# Substitutions in an antibody Fv directed at dethiobiotin synthetase BioD

The binder covers a largely polar surface of ATP-dependent dethiobiotin synthetase BioD from Verrucomicrobiota, centred on a short helix and the segments that flank it. It is an antibody Fv of 223 residues. All structures and effects on binding described here come from computational prediction, and none has been measured.

Target sequence: MHYFITGTDTDAGKTYVTCLLIEALRREGHAAAGYKPLACGDRVDAHALRQASEDALTLEEVNPVYLKVPASPYAASLLENRTVDVEAARQGFFTLAARFSHVLVEGAGGWEVPLTDKLSMADLAADLAIPIIVVVNNRLGCLNHTILTVKNIQARGLTCAGIILNYAQDERDLASISNRMVLQQFLGVPVLAEIMHGESQMDWPADLAL

Starting binder: VH: EVQLQESGAELMKPGASVKISCKATGYNFTDYTIEWIKQRPGHSLEWIGEIGTGSGVTYYNEKVKGKVTFTADASSNTAYMQLSSLTSEDSAVYYCARIGKKKSYWGQGTTLTVSS VL: DIELTQSPATLSVTPGDSVSLSCRASQSVSTLLHWYQQKSHESPRLLIKYATESMSGIPSRFSGSGSGTDFTLSINSVETEDFGVYFCQQIEGQDRTFGGGTKLDIK

Computed backbone of the complex, before any changes:
């Protein structure tokens, strides 16, 4: 089973959570790899995914499209006077999916971030036709972003496999505890896991298909 | 134990080609990339590139484009680097390496001397 | 190309001294910087990944710090087996450039 990892915003913790998921699969003996189809500004995320995949891939296999300008993909492409190669991003996934039983695809930025004047990250995710996991930065205000993201995924006819709550703060507070309860009641998708600040390991979520 | 064993020293003439080997033992060869590093006498290290040993996908430093070709043979657990059109600037020690999350493993180095 | 400038070029120390080796990048490499040790007539040895992450078996007296353009390798209480050349490498750019090295000599 392959999954697309999106987040409620750039700082939701997508890379951290994706690495934990890859490592959980590999501890259970699965052929798992991370894929960052598109990166802007730096390649920190791509290197982290490569390392979580135990360096089975070259950096270019992990990250075929790289824009140096630290901006959203379409904005970076305009500033660099080039076009985002969405087809290379798409083809790179299918090449890996032929070799690995589990490819975890990490999106750039948020769900609807523009890639070109006509295509967004969501359009790429739809073309891959794999279930979506939404990583949530569990803080005050995250409910709106999460609900909009999940509802957009569902409105496109895509499968949202669930959400993962990431606790970027050192401590849980009443807002972060209540967010879990509200999202569980309001959304029609499972809360797959909660990742506490500083956790370095997770088990593969029970409600997530292998 | 993980080991990388490189081929022996080479003495070559300008214009020739050479193929340096890196035989891996002690692990599943196709599970890790192999990187190649050059060191000229009295100079710093130079990253040459890497190969996905299972996929055959290569990535080269731009400065060696057209000079270097990587291959890998999973049946013999051996990675290869071919250098073409040799010049005196190719005289160096060449290392293969497997760099993992917590451990790195290096070949002993292959000394290439290009002399007219 | 992203250039890395290491300073000092040579550092002479007495065992027991604590030292810091500098690596400066010509542009930001985020945390994508590695440190290597090479002893005379040996293959290089990776000490620190990603500016701060120690490899297994590296003595705790070695530590790395920095991000962006300025990076430091610190050696607390230098031992006689520590002399050799230390290289930084950036892995942000396509060229994955090494610095020129710092030679650590026993005084």
């Amino acid at each position: 089973m392959h999954y697309f990892i999106t987040g409620t915003d750039t700082d939701a913790g997508k890379t951290y959570v994706t690495c934990l998921l890859i490592e959980a699969l590999r501890r259970e003996g699965h052929a798992a790899a991370g894929y960052k189809p598109l990166a802007c500004g730096d390649r920190v995320d791509a290197h982290a995914l490569r390392q979580a995949s135990e360096d089975a891939l070259t950096l270019e296999e992990v990250n075929p499209v790289y824009l140096k300008v630290p901006a959203s993909p379409y904005a970076a492409s305009l500033l660099e006077n080039r076009t985002v190669d969405v087809e290379a991003a798409r083809q790179g996934f299918f090449t890996l999916a032929a070799r690995f039983s589990h490819v975890l695809v990490e999106g750039a930025g948020g769900w609807e971030v523009p890639l070109t004047d006509k295509l967004s990250m969501a359009d790429l995710a739809a073309d891959l036709a794999i279930p979506i996991i939404v990583v949530v930065n569990n803080r005050l205000g995250c409910l709106n972003h999460t609900i909009l993201t999940v509802k957009n995924i569902q409105a496109r006819g895509l499968t949202c496999a669930g959400i993962i709550l990431n606790y970027a703060q050192d401590e849980r507070d009443l807002a972060s505890i209540s967010n879990r309860m509200v999202l569980q009641q309001f959304l029609g998708v499972p809360v797959l896991a909660e990742i506490m600040h500083g956790e370095s390991q997770m088990d593969w979520p029970a409600d997530l298909a292998l | 134990e993980v080991q990388l064993q490189e081929s022996g020293a080479e003495l070559m003439k300008p214009g020739a080609s050479v193929k340096i080997s890196c035989k891996a033992t002690g692990y599943n060869f196709t599970d890790y990339t192999i990187e190649w590093i050059k060191q000229r006498p009295g100079h710093s290290l130079e990253w040459i590139g890497e190969i996905g040993t299972g996929s055959g996908v290569t990535y080269y430093n731009e400065k060696v484009k057209g000079k270097v070709t990587f291959t890998a043979d999973a049946s013999s657990n051996t990675a290869y680097m071919q250098l073409s059109s040799l010049t005196s600037e190719d005289s160096a020690v060449y290392y293969c390496a497997r760099i993992g999350k917590k451990k790195s493993y290096w070949g002993q180095g292959t000394t290439l001397t290009v002399s007219s | 190309d992203i250039e890395l400038t290491q300073s000092p070029a040579t550092l002479s120390v007495t065992p027991g001294d604590s030292v810091s080796l500098s690596c400066r990048a010509s542009q930001s490499v985020s945390t994508l910087l590695h440190w290597y040790q090479q002893k005379s007539h040996e293959s290089p040895r990776l000490l620190i990944k990603y500016a701060t992450e120690s490899m297994s078996g590296i003595p705790s007296r070695f530590s790395g710090s920095g991000s962006g353009t300025d990076f430091t390798l610190s050696i607390n209480s230098v031992e006689t087996e520590d002399f050799g050349v230390y290289f930084c490498q950036q892995i942000e750019g396509q060229d994955r450039t090494f610095g020129g090295g710092t030679k650590l000599d026993i005084k």

Binder residues carry the prefix H: (heavy chain) or L: (light chain), and target residues have no prefix. Numbering is sequential along each chain rather than by an antibody scheme. Each design is built on and compared with the reference, the best design up to that point.

## 1. L:p.Gln94Asp

L:p.Gln94Asp appears to improve predicted binding to the target. In CDR-L3, L:Gln94 has no consistent target contact, whereas the aspartate forms a salt bridge with Arg43, in the loop preceding the central helix. The gain probably comes from giving this positive side chain a negative partner. This design becomes the reference.

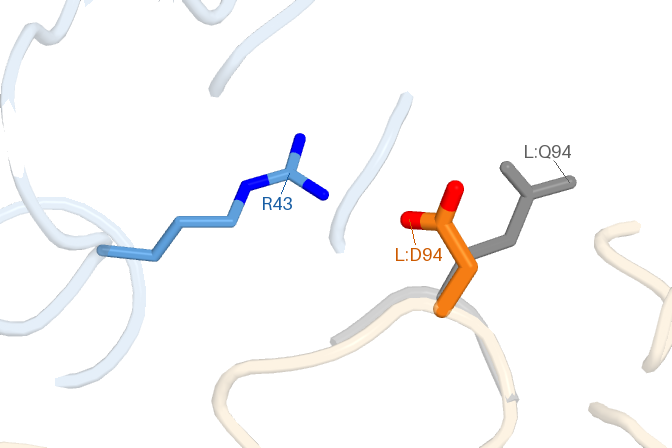
L:p.Gln94Asp beside Arg43, with the old side chain in gray, the new one in orange and target residues in blue. These views use one predicted model apiece and draw its polar contacts as dashes; some don't hold up in repeat predictions, and the text doesn't count them.

## 2. H:p.Gly54Ala

The H:p.Gly54Ala change seems to do little to predicted binding. This CDR-H2 position only grazes Arg99, with either glycine or alanine. A methyl group apparently fits without adding a useful contact. The reference is unchanged.

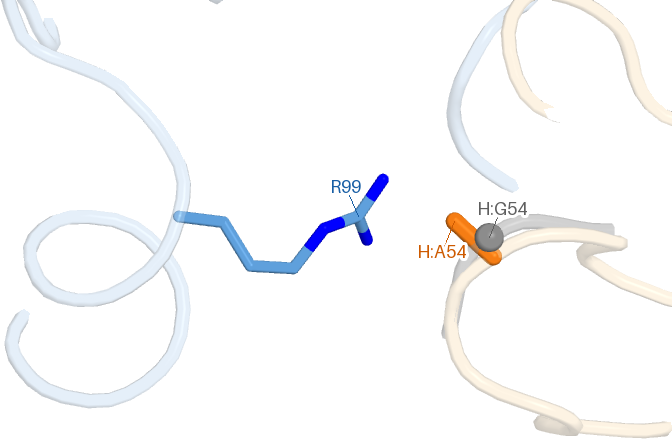
H:p.Gly54Ala and the target's Arg99.

## 3. H:p.Thr33Val/L:p.Leu32Ala

Following H:p.Thr33Val/L:p.Leu32Ala, the complex shows severely impaired predicted binding. In the reference, H:Thr33 of CDR-H1 hydrogen-bonds to Arg50, pairs its backbone with that of Asp55 and rests against Leu57 and Thr58. L:Leu32 of CDR-L1 lies across Arg43, Val44 and His47.

Valine lacks threonine's hydroxyl, and alanine lacks most of leucine's nonpolar surface. Either loss could matter, but the variant cannot be placed reliably on the target, so its contacts are unknown. The pair is discarded.

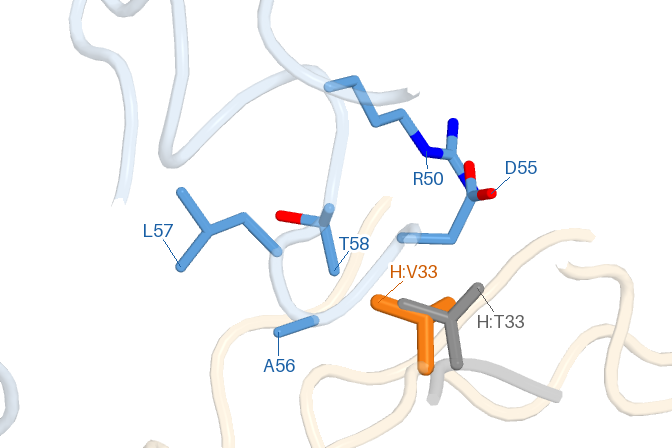
H:p.Thr33Val with Arg50, Asp55, Ala56, Leu57 and Thr58.

## 4. H:p.Ser55Asp/L:p.Glu92Lys

Within the binder, the H:p.Ser55Asp/L:p.Glu92Lys change sharply decreases predicted affinity. H:Ser55 of CDR-H2 hydrogen-bonds to Glu61 in the reference. L:Glu92 of CDR-L3 sits against Asp42 and hydrogen-bonds to Tyr66 and the Arg43 backbone.

The variant has no dependable binding geometry. Plausibly, aspartate repels Glu61, while lysine cannot accept the hydrogen bonds that glutamate does. Neither is kept.

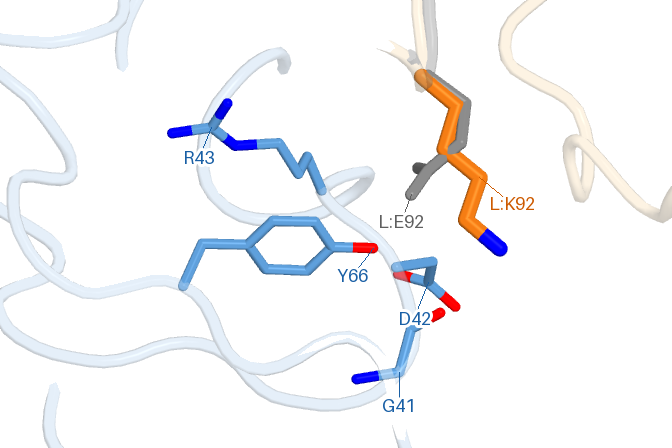
L:p.Glu92Lys laid onto the earlier design's pose, with Gly41, Asp42, Arg43 and Tyr66.

## 5. H:p.Lys101Arg/L:p.Glu53Gln

Introducing H:p.Lys101Arg/L:p.Glu53Gln into the binder increases its predicted affinity. H:Lys101 of CDR-H3 forms a salt bridge with Glu23 and lies against Gln51. Arginine preserves these contacts and adds a salt bridge to Glu54 and a hydrogen bond to the Gln51 backbone, as its broad guanidinium group can serve several acceptors at once.

In CDR-L2, the glancing contact of L:Glu53 with Gln51 becomes a hydrogen bond from glutamine. H:Tyr32 loses its contact with Glu54. Either substitution may supply the gain, and both enter the reference.

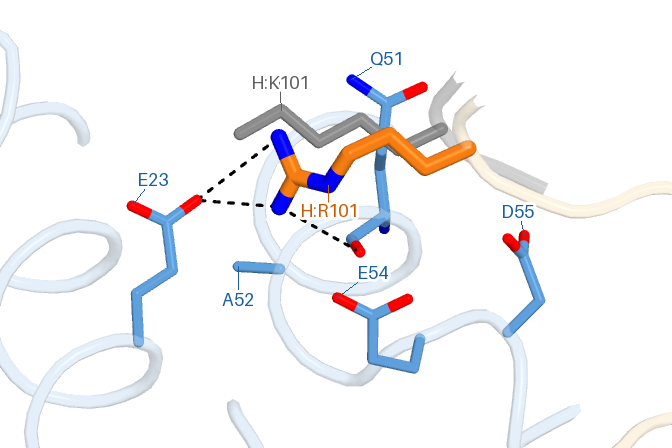
H:p.Lys101Arg with Glu23, Gln51, Ala52, Glu54 and Asp55.

## 6. H:p.Thr53Pro/L:p.Arg96Lys

H:p.Thr53Pro/L:p.Arg96Lys appears to impair binding in the model. H:Thr53 of CDR-H2 has no lasting target contact, and neither does the proline. L:Arg96 of CDR-L3 lies close to the like-charged Arg50, whereas lysine only brushes Leu59.

Relieving that apparent repulsion brings no net benefit. L:Ser30 gains a hydrogen bond to Asp42, but H:Arg101 loses its salt bridge with Glu54. Proline may strain the loop, although the contacts do not identify the cause. The reference stands.

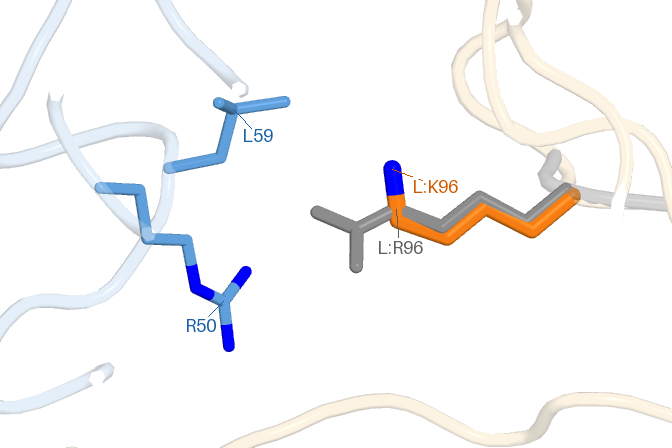
L:p.Arg96Lys with Arg50 and Leu59.

## 7. H:p.Gly54Pro/L:p.Thr31Ser

The H:p.Gly54Pro/L:p.Thr31Ser change seems to hurt predicted binding. Before and after, the heavy-chain position only skims Arg99 and the CDR-L1 position only skims Val44, so the contacts do not explain the result. Proline may restrict the CDR-H2 backbone in a way that alanine does not, but the serine could also contribute. Both are dropped.

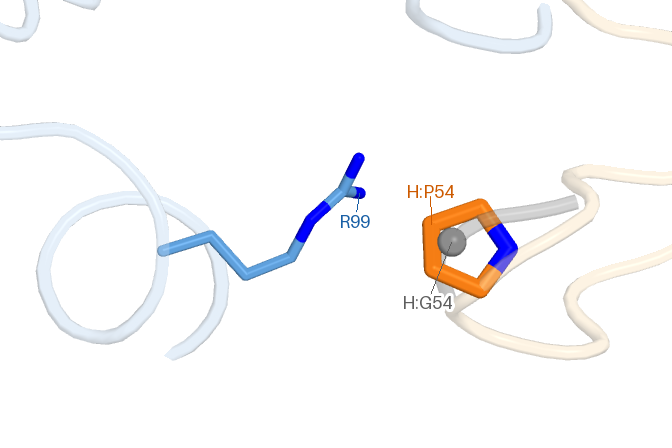
H:p.Gly54Pro and the target's Arg99.

## 8. H:p.Thr33Ser/L:p.Glu92Ser

Following H:p.Thr33Ser/L:p.Glu92Ser, the modelled complex shows much poorer binding. H:Ser33 retains a hydroxyl but loses the Arg50 hydrogen bond and the packing against Leu57 and Thr58, and its backbone pairs with Ala56 instead of Asp55. L:Ser92 gives up the contacts with Asp42, Arg43 and Tyr66 and merely grazes His47.

Some new contacts form elsewhere, but the links from H:Arg101 to the Glu54 side chain, L:Leu32 to Arg43 and L:Lys49 to Gln51 disappear. Together with design 3, this suggests that H:Thr33 may need both its hydroxyl and its methyl, although neither design isolates it. The reference is retained.

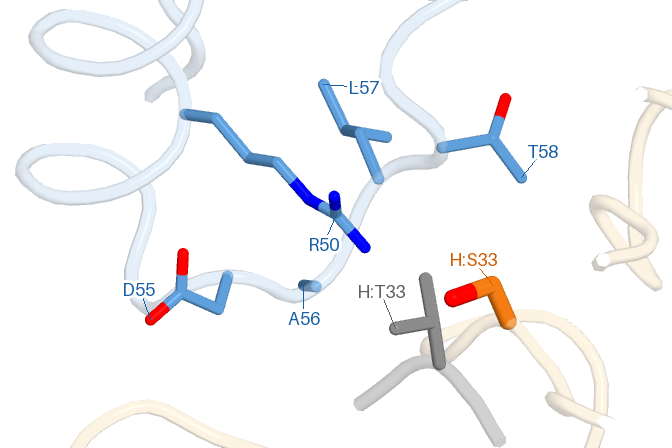
H:p.Thr33Ser with Arg50, Asp55, Ala56, Leu57 and Thr58.

## 9. H:p.Ser55Tyr/L:p.Lys49Ser

The H:p.Ser55Tyr/L:p.Lys49Ser change greatly decreases the binder's computed affinity. Tyrosine trades the Glu61 hydrogen bond for packing against Arg99. The framework residue L:Lys49 hydrogen-bonds to Gln51, which the much shorter serine does not reach.

H:Glu35 also loses its salt bridge with Arg50, and H:Arg101 its bonds to Glu54 and the Gln51 backbone. A new hydrogen bond from L:Ser30 to Asp42 evidently does not compensate. The pair is not carried forward.

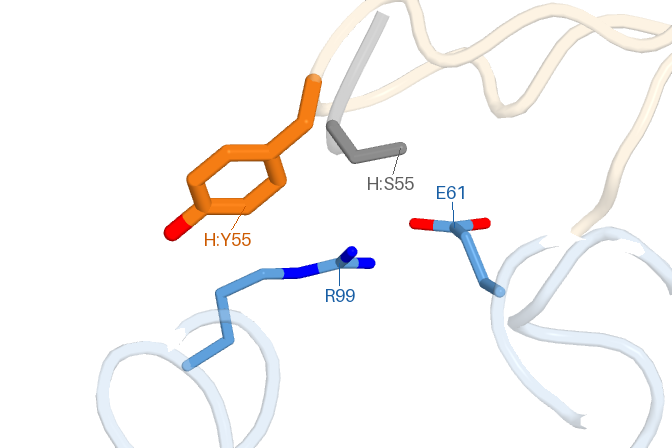
H:p.Ser55Tyr with Glu61 and Arg99.

## 10. H:p.Glu50Thr/H:p.Arg101Gly

Introducing H:p.Glu50Thr/H:p.Arg101Gly lowers predicted affinity substantially. H:Glu50 of CDR-H2 forms a salt bridge with Arg50, hydrogen-bonds to the Leu59 backbone and contacts Thr58. Threonine keeps only the Thr58 contact. H:Gly101 makes a backbone hydrogen bond to Asp55 but loses arginine's interactions with Glu23, Gln51 and Glu54.

L:Lys49 also releases Gln51. Although L:Arg96 exchanges its proximity to Arg50 for a salt bridge with Glu60, this and other new contacts seem unable to replace the original charge pairs. The reference stays.

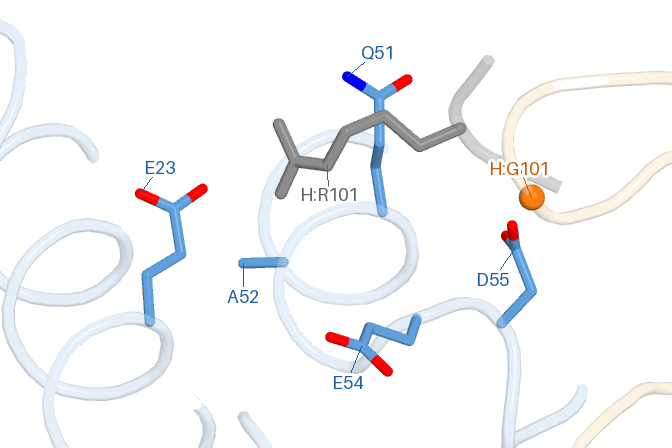
H:p.Arg101Gly with Glu23, Gln51, Ala52, Glu54 and Asp55.

## 11. H:p.Glu50Ser/H:p.Gly52Arg

H:p.Glu50Ser/H:p.Gly52Arg appears to impair predicted binding severely. Serine again removes a negative partner of Arg50. H:Gly52, in light contact with Thr58 and Glu61, becomes a bulky, positive residue that may not fit so close to the target. No trustworthy arrangement of the complex emerges, leaving both explanations tentative. Neither substitution is kept.

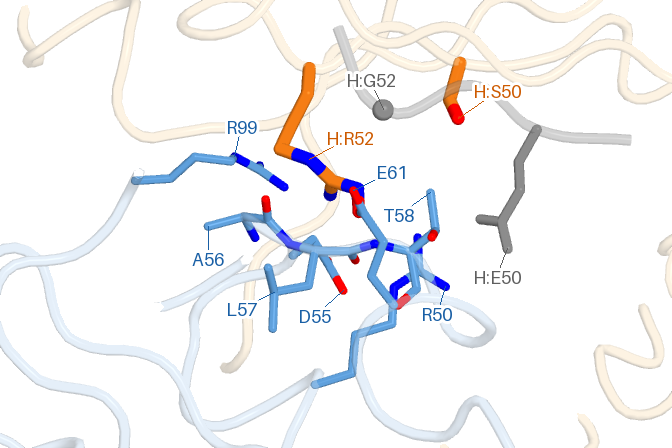
H:p.Glu50Ser/H:p.Gly52Arg with Arg50, Asp55 to Thr58, Glu61 and Arg99.

## 12. H:p.Ile51Lys/L:p.Tyr50Arg

The H:p.Ile51Lys/L:p.Tyr50Arg change seems to weaken modelled binding. The CDR-H2 position has only marginal contact with Thr58 as either residue. L:Tyr50 of CDR-L2 lies against His47 and Gln51, whereas arginine contacts Ala48, hydrogen-bonds to Gln51 and leaves His47.

H:Arg101 loses its bond to the Gln51 backbone but gains packing against Glu23, as H:Tyr59 does against Glu60. An aromatic ring may suit this helix face better, or lysine may disturb the heavy chain's own packing. The reference is unchanged.

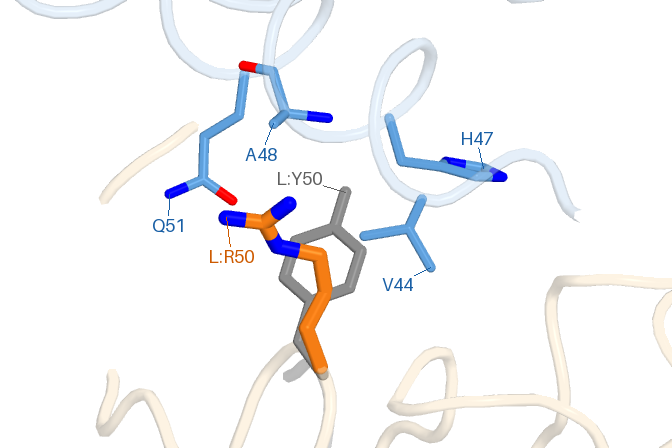
L:p.Tyr50Arg with Val44, His47, Ala48 and Gln51.

## 13. H:p.Thr33Asp/H:p.Gly54Tyr

Following H:p.Thr33Asp/H:p.Gly54Tyr, predicted binding is much weaker. Aspartate forms a salt bridge with Arg50 and still contacts Thr58, but loses Leu57 and the backbone pairing with Asp55. Tyrosine packs against Arg99, and H:Arg101 loses its bond to the Gln51 backbone.

Arg50 already has acidic partners in H:Glu35 and H:Glu50, so another may be worth less than threonine's fit. The bulky tyrosine could also be responsible. The pair is discarded.

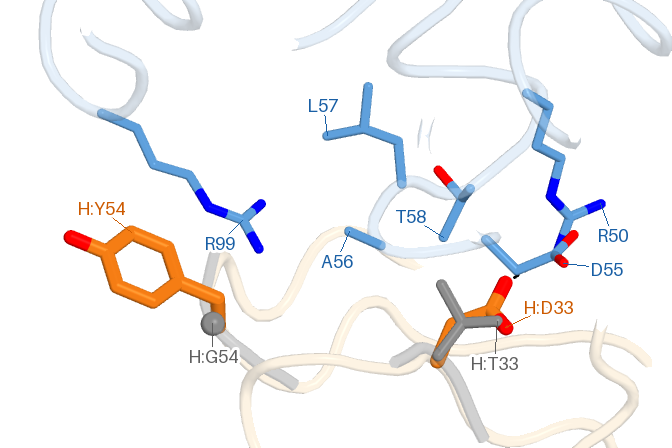
H:p.Thr33Asp/H:p.Gly54Tyr with Arg50, Asp55 to Thr58 and Arg99.

## 14. L:p.Ile91Arg

Within the binder, the L:p.Ile91Arg change decreases predicted affinity. L:Ile91 of CDR-L3 packs against His47 and hydrogen-bonds to it through the backbone. Arginine keeps the backbone bond but loses the packing and brings positive charge close to Arg50, which together probably explain the decline. L:Tyr50 gains a hydrogen bond to His47, while H:Arg101 loses its bond to the Gln51 backbone. The reference stands.

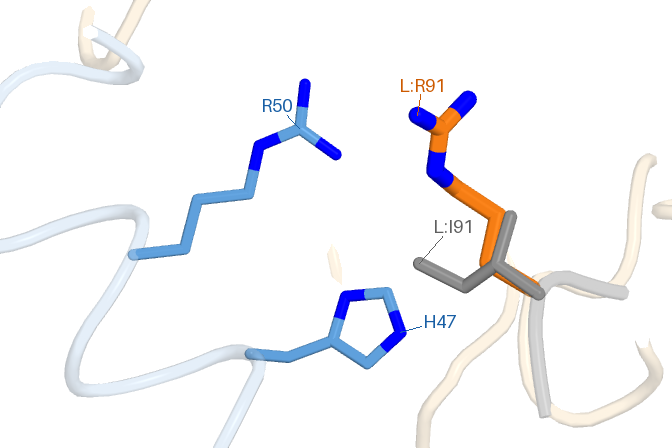
L:p.Ile91Arg with His47 and Arg50.

## 15. L:p.Leu32Thr

Introducing L:p.Leu32Thr causes a large drop in predicted affinity. Leucine spans Arg43, Val44 and His47, but the shorter, more polar threonine reaches only Val44. H:Arg101 also loses its bonds to Glu54 and the Gln51 backbone, though H:Tyr59 gains contact with Glu60.

This single substitution suggests that leucine's nonpolar reach helps seat the whole binder, consistent with the alanine in design 3. Leucine is retained.

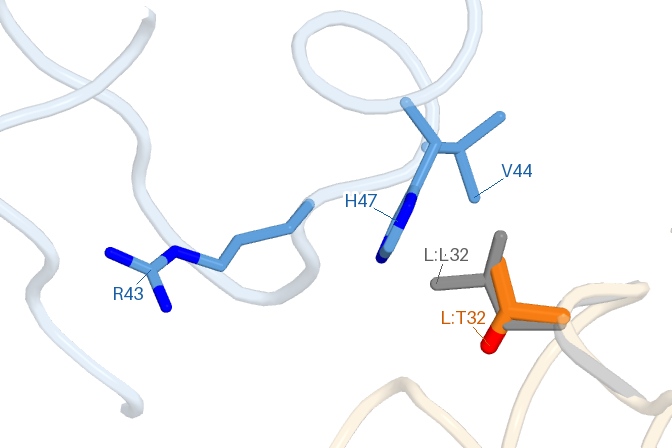
L:p.Leu32Thr with Arg43, Val44 and His47.

## 16. H:p.Gly54Ala/L:p.Ile91Val

H:p.Gly54Ala/L:p.Ile91Val appears to improve computed binding. Alanine again only grazes Arg99, and valine preserves both the packing and the backbone hydrogen bond with His47. The new contacts lie elsewhere: L:Tyr50 hydrogen-bonds to His47, L:Arg96 packs against Leu59, and H:Tyr59 against Glu60.

Because alanine alone is neutral in design 2, valine is the likelier cause, though that comparison uses an earlier reference. Its smaller nonpolar side chain may let neighbouring residues settle closer. Both substitutions enter the reference.

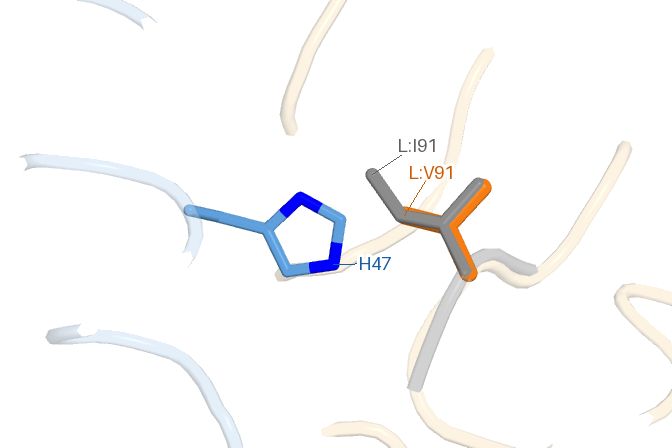
L:p.Ile91Val and the target's His47.

## 17. H:p.Asp31Ile/H:p.Arg101Lys

The H:p.Asp31Ile/H:p.Arg101Lys change seems to hurt predicted binding. The CDR-H1 position only brushes Glu54, Asp55 and Ala56 as either residue. In the current reference, H:Arg101 forms a salt bridge with Glu23, contacts Gln51 and makes a backbone hydrogen bond to Asp55. Lysine keeps the Glu23 and Gln51 contacts but not the Asp55 bond.

This agrees with the preference for arginine suggested by design 5, although a hydrophobic isoleucine beside acidic residues may also carry a cost. Neither is kept.

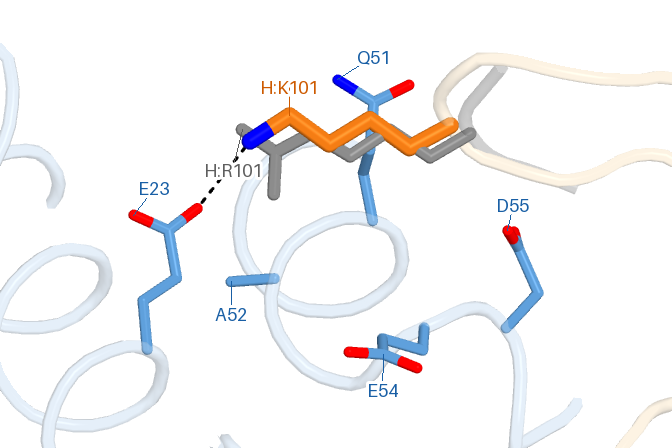
H:p.Arg101Lys with Glu23, Gln51, Ala52, Glu54 and Asp55.

## Final design

Design 16 is the best overall, carrying H:p.Gly54Ala/H:p.Lys101Arg/L:p.Glu53Gln/L:p.Ile91Val/L:p.Gln94Asp. It is predicted to bind far better than the starting Fv, and its interface is modelled with confidence.

Final binder: VH: EVQLQESGAELMKPGASVKISCKATGYNFTDYTIEWIKQRPGHSLEWIGEIGTASGVTYYNEKVKGKVTFTADASSNTAYMQLSSLTSEDSAVYYCARIGRKKSYWGQGTTLTVSS VL: DIELTQSPATLSVTPGDSVSLSCRASQSVSTLLHWYQQKSHESPRLLIKYATQSMSGIPSRFSGSGSGTDFTLSINSVETEDFGVYFCQQVEGDDRTFGGGTKLDIK

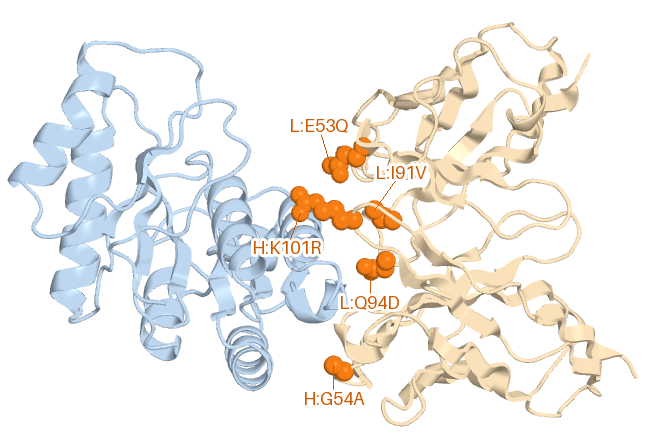
The final complex, with the target in pale blue, the binder in pale orange and side chains that differ from the start as orange spheres.

## What the predictions favor against BioD

Around Arg50, the predictions favor the acidic H:Glu35 and H:Glu50, together with H:Thr33, which combines hydrogen bonding with a close fit to the following loop. A small hydroxyl side chain at H:Ser55 suits Glu61, beside the packing from H:Val57 and H:Tyr59. Near Glu23, a positive residue is favored, preferably H:Arg101.

The helix face bearing Val44 and His47 favors nonpolar and aromatic side chains: the full-length L:Leu32, the compact L:Val91 and the ring of L:Tyr50. Gln51 takes hydrogen bonds from L:Lys49 and L:Gln53. L:Glu92 supplies acceptors for Tyr66 and the Arg43 backbone. L:Asp94 is also favored, although its salt bridge with Arg43 is not among the final model's contacts.

The predictions most directly disfavor shortening L:Leu32 and placing arginine at the L:Val91 position, near Arg50. With less certainty, because the substitutions come in pairs, they disfavor replacing H:Thr33, H:Glu50, H:Ser55 or L:Glu92 and adding proline or bulky residues to CDR-H2. New salt bridges and relief of like-charge contacts bring no predicted gain in the designs where these established contacts are lost.